# Shaping a minibinder against the antitoxin PezA

The surface we will look at lies on the antitoxin PezA from Providencia. It runs from the first helices of the chain to those near its end, with hydrophobic side chains interspersed among lysines and aspartates. A 90-residue minibinder covered it, and each mutant of that binder was compared with the running best. Every structure and binding outcome here was predicted, with no experiment behind it.

The target sequence: MKDSIFTCLTVLENKKNITHIVAKNIGKKIKLLRSEYQLSGSDLARIIGISQQQLSRYENGLSDISTSKIMLISVYFKVDVCYFFKKD

The starting binder: DDEEERKAIISVLSDFLSALKSKKSPRSEKKLRKKLARFARKLAGGLPGGPEFISILEALLDPESAKKVLKDPEKAAMAAYILKQILNEQ

Folding the sequences together gives this model.
């Protein structure tokens, strides 16, 4: 790749296992919040405007949730977006 | 396990920052800033947490600020997430 900026971003992509750890933690936090409010996966998926299958992938850390969707979830549950990045 | 995860995240971000530093040029930085500005416009849609993600992005462009981000596990995880979002953006 000759574009230096995209070459730098490719370094991050080559370490996919590490970024999947972050995605798994985000997904776990989403599932915990949803469960605390007694919402089904289909309930939350409808609220944030995605399919139930896509939400399941987010909750299991199989896909990266977009910033717009993670912020929408934070607004809905009235939590700081930082919640999704805490290990506790 | 948690310490191992933290070290792995820090290692990835350190590799990214090193690669960015080695490729640093006015054109490369301009393209990254344009990508960050486009991403920041998505975040600035009035949602909570947008300013915090933008702060992390801006910190990553400065080596001294980036070191502070890497020392905070929560901010390091946010940085890794944000950088992957940028990588996936078209």
């Amino acid at each position: 790749m000759k574009d230096s900026i995209f070459t730098c971003l490719t370094v991050l992509e080559n370490k996919k296992n590490i970024t999947h750890i972050v995605a798994k933690n985000i997904g776990k936090k989403i599932k915990l919040l949803r469960s605390e409010y007694q919402l089904s996966g289909s309930d939350l998926a409808r609220i944030i405007g995605i399919s139930q299958q896509q939400l399941s992938r987010y909750e299991n850390g199989l896909s990266d949730i977009s910033t717009s969707k993670i912020m929408l979830i934070s607004v809905y549950f009235k939590v700081d977006v930082c919640y999704f990045f805490k290990k506790d | 396990d948690d310490e191992e995860e933290r070290k792995a995240i820090i290692s990835v971000l350190s590799d990214f920052l090193s690669a960015l530093k080695s490729k640093k040029s006015p054109r490369s930085e301009k393209k990254l800033r344009k990508k960050l500005a486009r991403f920041a416009r998505k975040l600035a849609g009035g949602l909570p947490g947008g300013p915090e993600f933008i702060s992390i992005l801006e910190a990553l462009l400065d080596p001294e600020s980036a070191k502070k981000v890497l020392k905070d596990p929560e901010k390091a995880a946010m940085a890794a997430y944000i950088l992957k979002q940028i990588l996936n953006e078209q």

At the outset, binder helix 1 lay along target C8, L12, K15 and I18. A loop and helix 3 met target M71, V75 and V81, while helix 5 reached target C82, F85 and the backbone from I65 to T67.

## The loop beside target M71

Predicted affinity after A8F, L47Y and F53A stood far below that of the starting design. Binder A8 had rested against target I18, the loop's L47 against target M71, and binder F53 among target M71, V81 and F85. The mutant could not be placed reliably. Removing the ring at 53 may have emptied a hydrophobic patch, although either new ring could also have caused crowding.

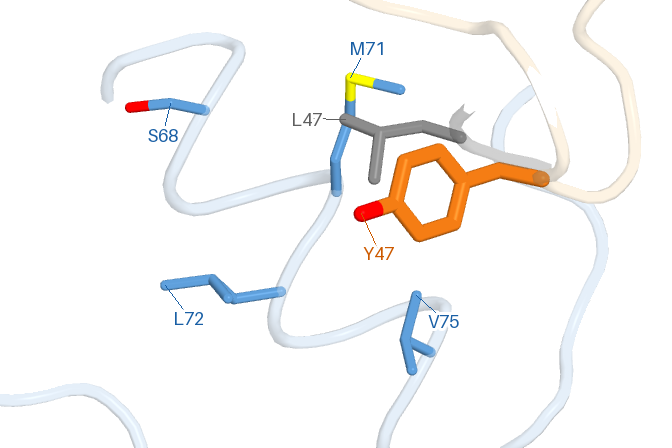
L47Y, with the old side chain in gray, the new one in orange, and target S68, M71, L72 and V75 in blue. The close-ups each come from a single predicted structure, whose polar contacts are dashed; the text goes by what most predictions agree on, which may be fewer bonds.

Consider next F39S with G49L, which tended to worsen predicted binding. Binder F39 had leaned on target T67, and binder G49 had just grazed target M71 and V81. No dependable pose emerged, so we can only infer that serine gave up useful packing, or that leucine fitted poorly in a loop shaped around glycine.

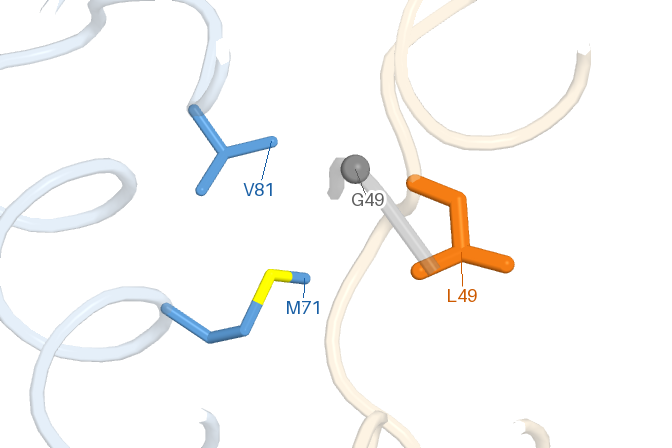
G49L beside target M71 and V81.

## Helix 1 and the charge at target D80

The combination of V12L, K23M and E52K seemed to help modelled binding. Binder E52 had put a negative charge near target D80; lysine formed a salt bridge there and lay against target V81 and C82. Leucine at binder 12 kept valine's partners, target L12, K15 and I18, while methionine at 23 kept target S4 and let go of C8. Elsewhere, binder D2 paired with target K87, and binder S11 hydrogen-bonded to target K15.

Turning repulsion into attraction is an appealing explanation, but the changes were never separated. All three were carried forward as the running best.

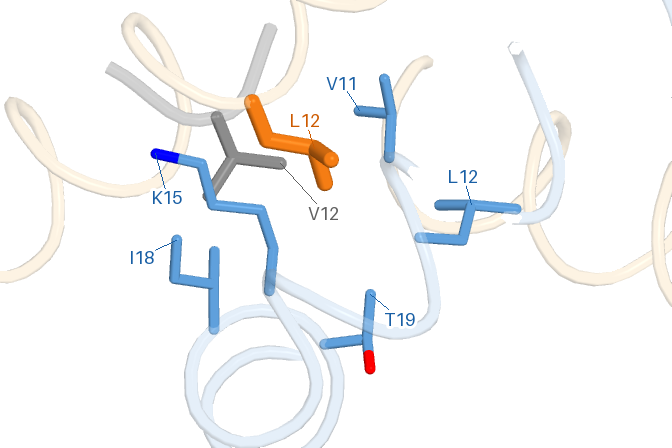
V12L among target V11, L12, K15, I18 and T19.

Per the model, L12N with L83V probably lowered affinity. Asparagine at binder 12 held none of leucine's contacts, and nearby binder I9 came away from target V22. Binder 83 exchanged a glancing touch on target L12 for packing against target L9. A short polar amide presumably made a poor substitute for leucine on this greasy surface.

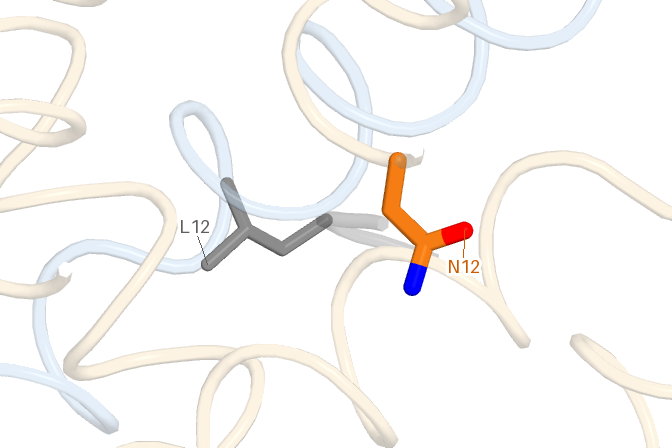
L12N, with the old binder laid onto the new pose and no target residue near enough to draw.

## The patch around target F85 and M71

Introducing A77H and M78D greatly decreased predicted affinity. Both original side chains had touched target F85, and the methionine also reached target C82. The mutant had no trustworthy pose. Burying an aspartate without a partner is costly, and histidine needs more room than alanine, so either could have been responsible.

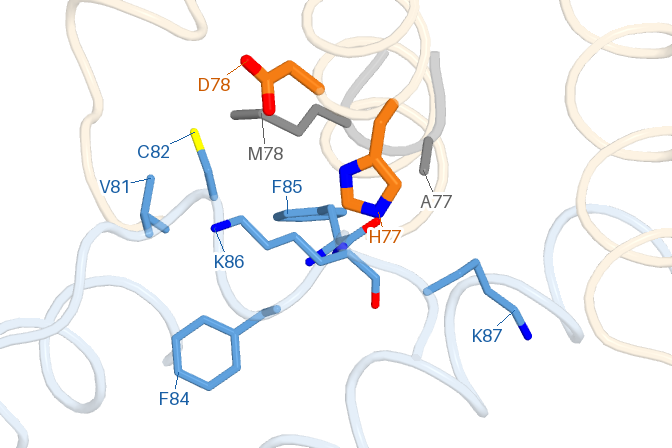
A77H and M78D, laid onto the earlier design's pose, near target V81, C82, F85 and K86.

Computed affinity after L12S and F53R fell far below that of the running best. Binder L12 had covered target L12, K15 and I18, and binder F53 had nestled among target I70, M71, V81 and F85. With a hydroxyl at one site and a charge at the other, the binder found no convincing placement, plausibly because two hydrophobic contacts were disrupted at once.

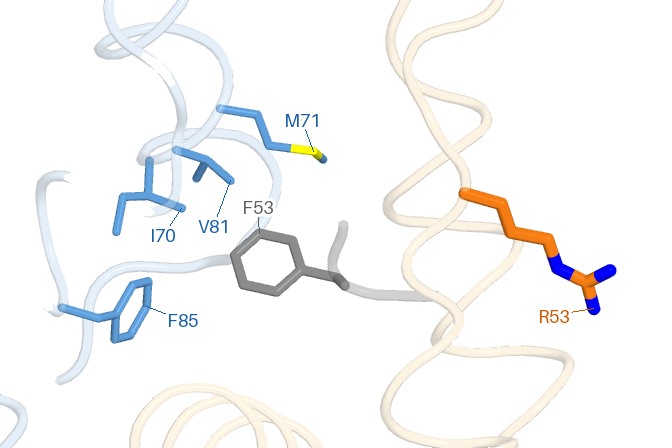
F53R, laid onto the earlier design's pose, with target I70, M71, V81 and F85.

Now take G46A, L47S and G50A, which tended to leave predicted binding alone. Leucine at binder 47 had touched target S68, M71 and L72; serine kept only M71. Binder 46 still had no lasting contact, and binder 50 still brushed target M71. Binder P48 lost target V75 as binder L20 gained target C8. Apparently some of the loop's packing was dispensable. The running best stayed as it was.

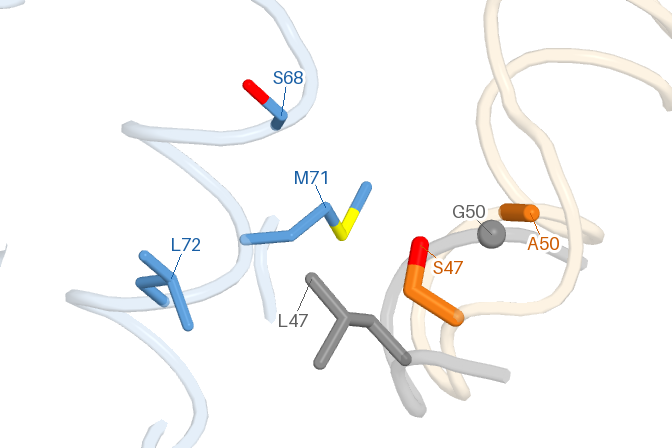
L47S and G50A beside target S68, M71 and L72.

As for A19Q with M78S, the pair seemed to hurt modelled binding badly. In the running best, binder A19 sat against target T7, and binder M78 against target C82 and F85. The mutant's position was uncertain. As with aspartate earlier, a short polar residue at 78 probably could not replace methionine's packing, though glutamine may also have crowded position 19.

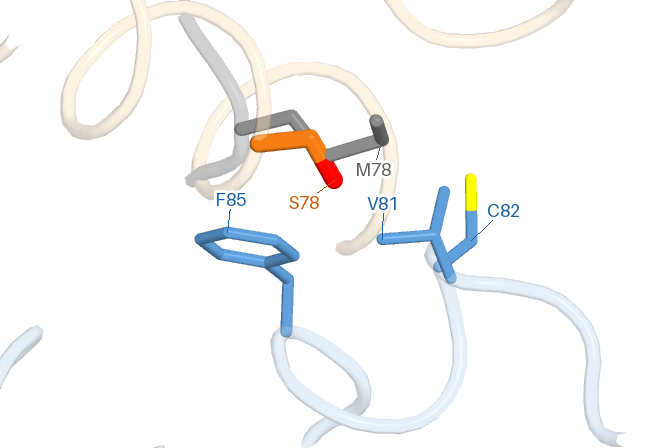
M78S near target V81, C82 and F85.

## The polar edges near target K15, K86 and K87

According to the model, D15Y with E74D probably reduced affinity. Tyrosine at binder 15 still touched target V11 but gave up the salt bridge to target K15. The shorter acid at binder 74 kept target K86 and no longer reached F85. Binder S11, F16 and M23 also lost contacts, suggesting that helix 1 had loosened.

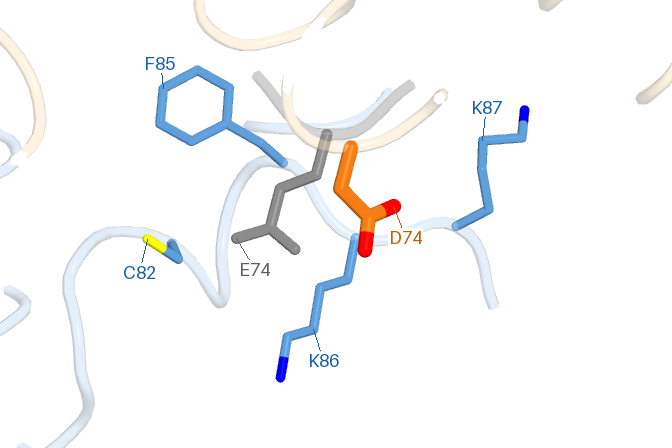
E74D with target C82, F85, K86 and K87.

Putting K42R, G50A and E74Q into the binder decreased its predicted affinity. Neither lysine nor arginine at 42 held the target, and alanine at 50 only skimmed target M71, as glycine had. Glutamine at 74 kept target F85 and K86 and added packing and a backbone hydrogen bond at target C82. These contacts did not explain the decline.

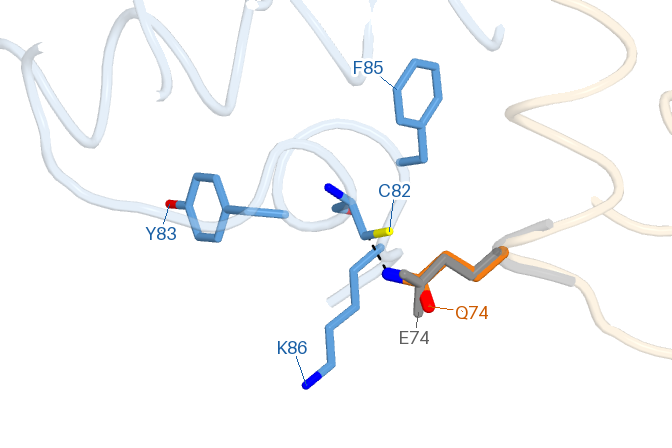
E74Q beside target C82, Y83, F85 and K86.

Predicted affinity after R6E and E74Q stood above that of the running best. Binder Q74 again bonded to the backbone of target C82 and lay against F85, this time without K86. Binder R6 had made no lasting contact, whereas glutamate just reached target K87. Binder N88 gained a hydrogen bond to target D64, while those to target K15 and T19 disappeared.

Glutamine can donate a hydrogen bond where glutamate cannot, and an acid may suit the neighbourhood of a lysine better than arginine does. Still, E74Q was also in the previous mutant, so neither change can claim the gain alone. Both were carried forward in the new running best.

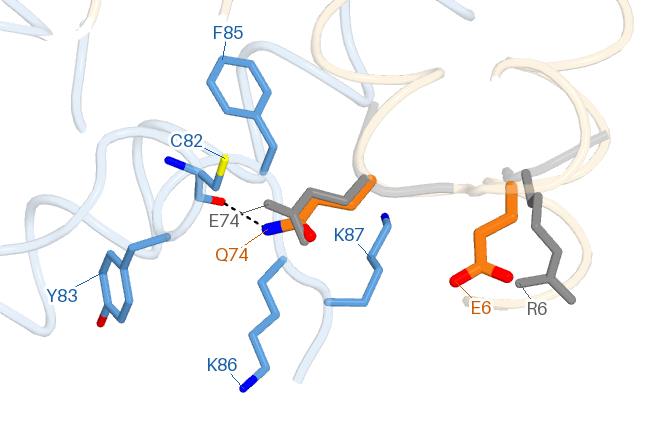
E74Q and R6E with target C82, Y83, F85, K86 and K87.

Consider E5M, E6Q and L47Y, which tended to worsen computed binding sharply. Methionine at binder 5 kept target I21 but lost the salt bridges to target K24 and K87, and glutamine at 6 drifted from K87. Tyrosine at 47 touched target M71 and L72 in place of S68 and M71. Neutralizing two acids beside lysines was a likely cost, though the tyrosine may have contributed.

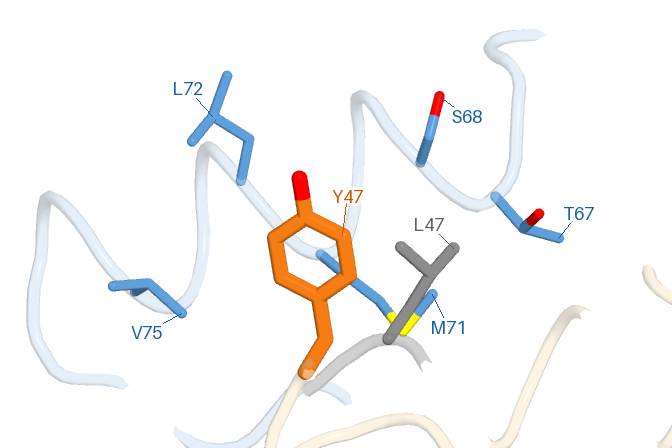
L47Y among target T67, S68, M71, L72 and V75.

The trio E5D, S18K and A80I seemed not to matter for predicted binding. Aspartate at binder 5 retained target I21 and the bridge to K87, but not that to K24. Isoleucine at 80 settled against target T19 and V22, where alanine had only brushed L12 and V22. Binder 18 stayed out of contact, and binder D15 lost its bridge to target K15. Added packing may have offset the lost charge pairs.

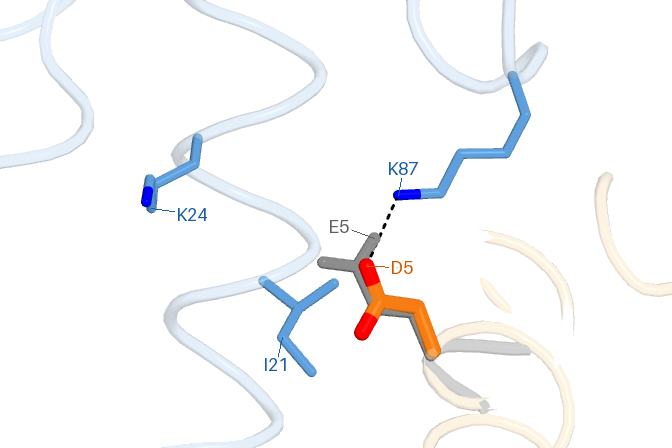
E5D near target I21, K24 and K87.

Per the model, E5D and A80I without S18K probably did not alter affinity either. Both new side chains made the same contacts as before, and binder D15 again lost its bridge. The comparison suggested that S18K had done little. Neither mutant was kept.

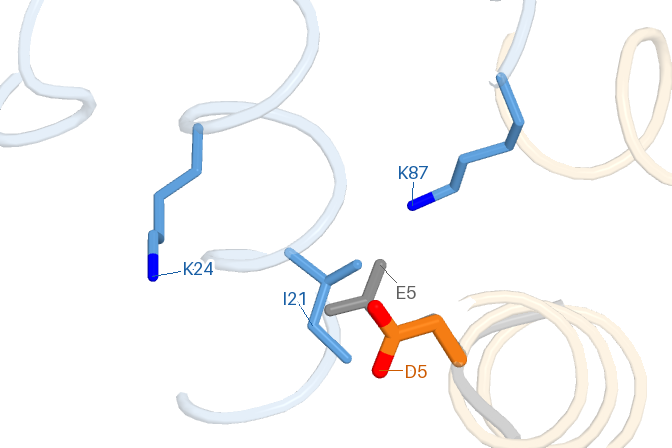
E5D alongside target I21, K24 and K87.

## The loop and helix 3 over target M71 and V81

Introducing A19G, L47I and G49P steeply decreased expected affinity. Binder A19 had touched target C8, binder L47 target S68 and M71, and binder G49 had grazed target M71 and V81. No reliable pose remained. Glycine can destabilize a helix, while proline and the branched isoleucine restrict a loop, so altered backbone shape was a plausible cause.

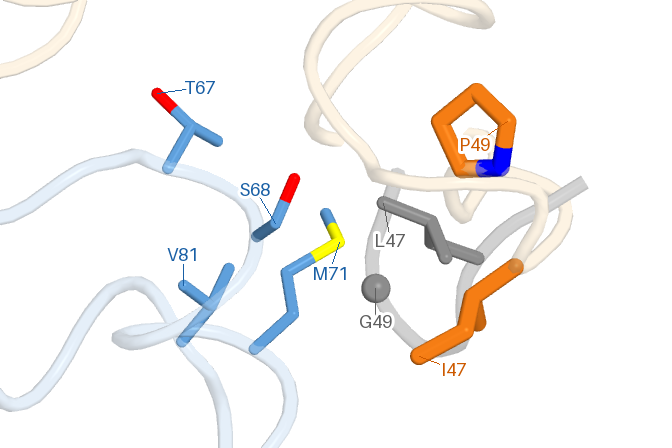
L47I and G49P beside target T67, S68, M71 and V81.

Modelled affinity after S28A and F53A lay far below that of the running best. Binder 28 went from no lasting contact to a light touch on target S4 and I5. Alanine at 53 lost target M71, V81 and F85, and neighbouring binder K52 lost both its packing and its bridge to target D80. The ring may therefore have held this part of helix 3 in place.

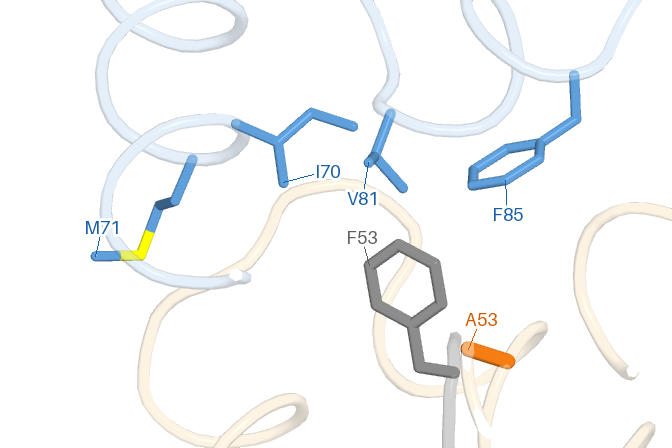
F53A with target I70, M71, V81 and F85.

## The whole interface

The best design overall carried R6E, V12L, K23M, E52K and E74Q. It was predicted to bind far better than the start, with a confidently modelled interface.

Its sequence: DDEEEEKAIISLLSDFLSALKSMKSPRSEKKLRKKLARFARKLAGGLPGGPKFISILEALLDPESAKKVLKDPQKAAMAAYILKQILNEQ

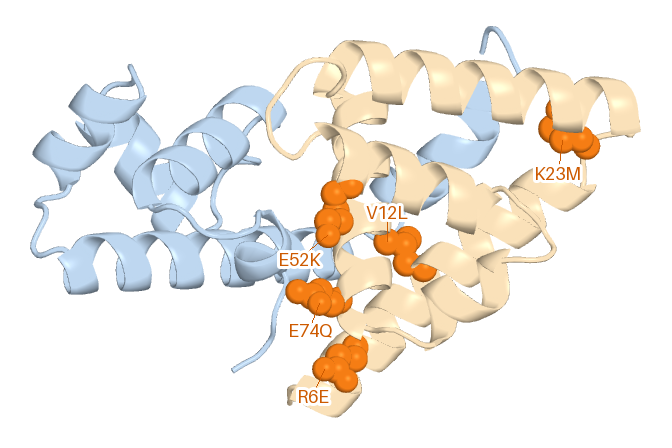
The final complex, with the target in pale blue, the binder in pale orange and the changed side chains as orange spheres.

So what did this target want? Because changes came in groups, the lessons are inferences. The predictions favored hydrophobic binder side chains at three sites: phenylalanine at 53 against target M71, V81 and F85; methionine at 78, beside a small A77, against target C82 and F85; and leucine at 12 against target I18. Binder Y81 and Q85 hydrogen-bonded to the backbone around target I65, though neither was varied.

Around that core, the predictions favored complementary polar groups: lysine at binder 52 for target D80, acids at 5 and 6 near target K87, and, together with E6, glutamine at 74 for the backbone of target C82. They disfavored mutants that made binder 12, 53 or 78 small or polar, removed the acids at 5 and 6, put tyrosine at 15 or 47, or replaced A19 or G49.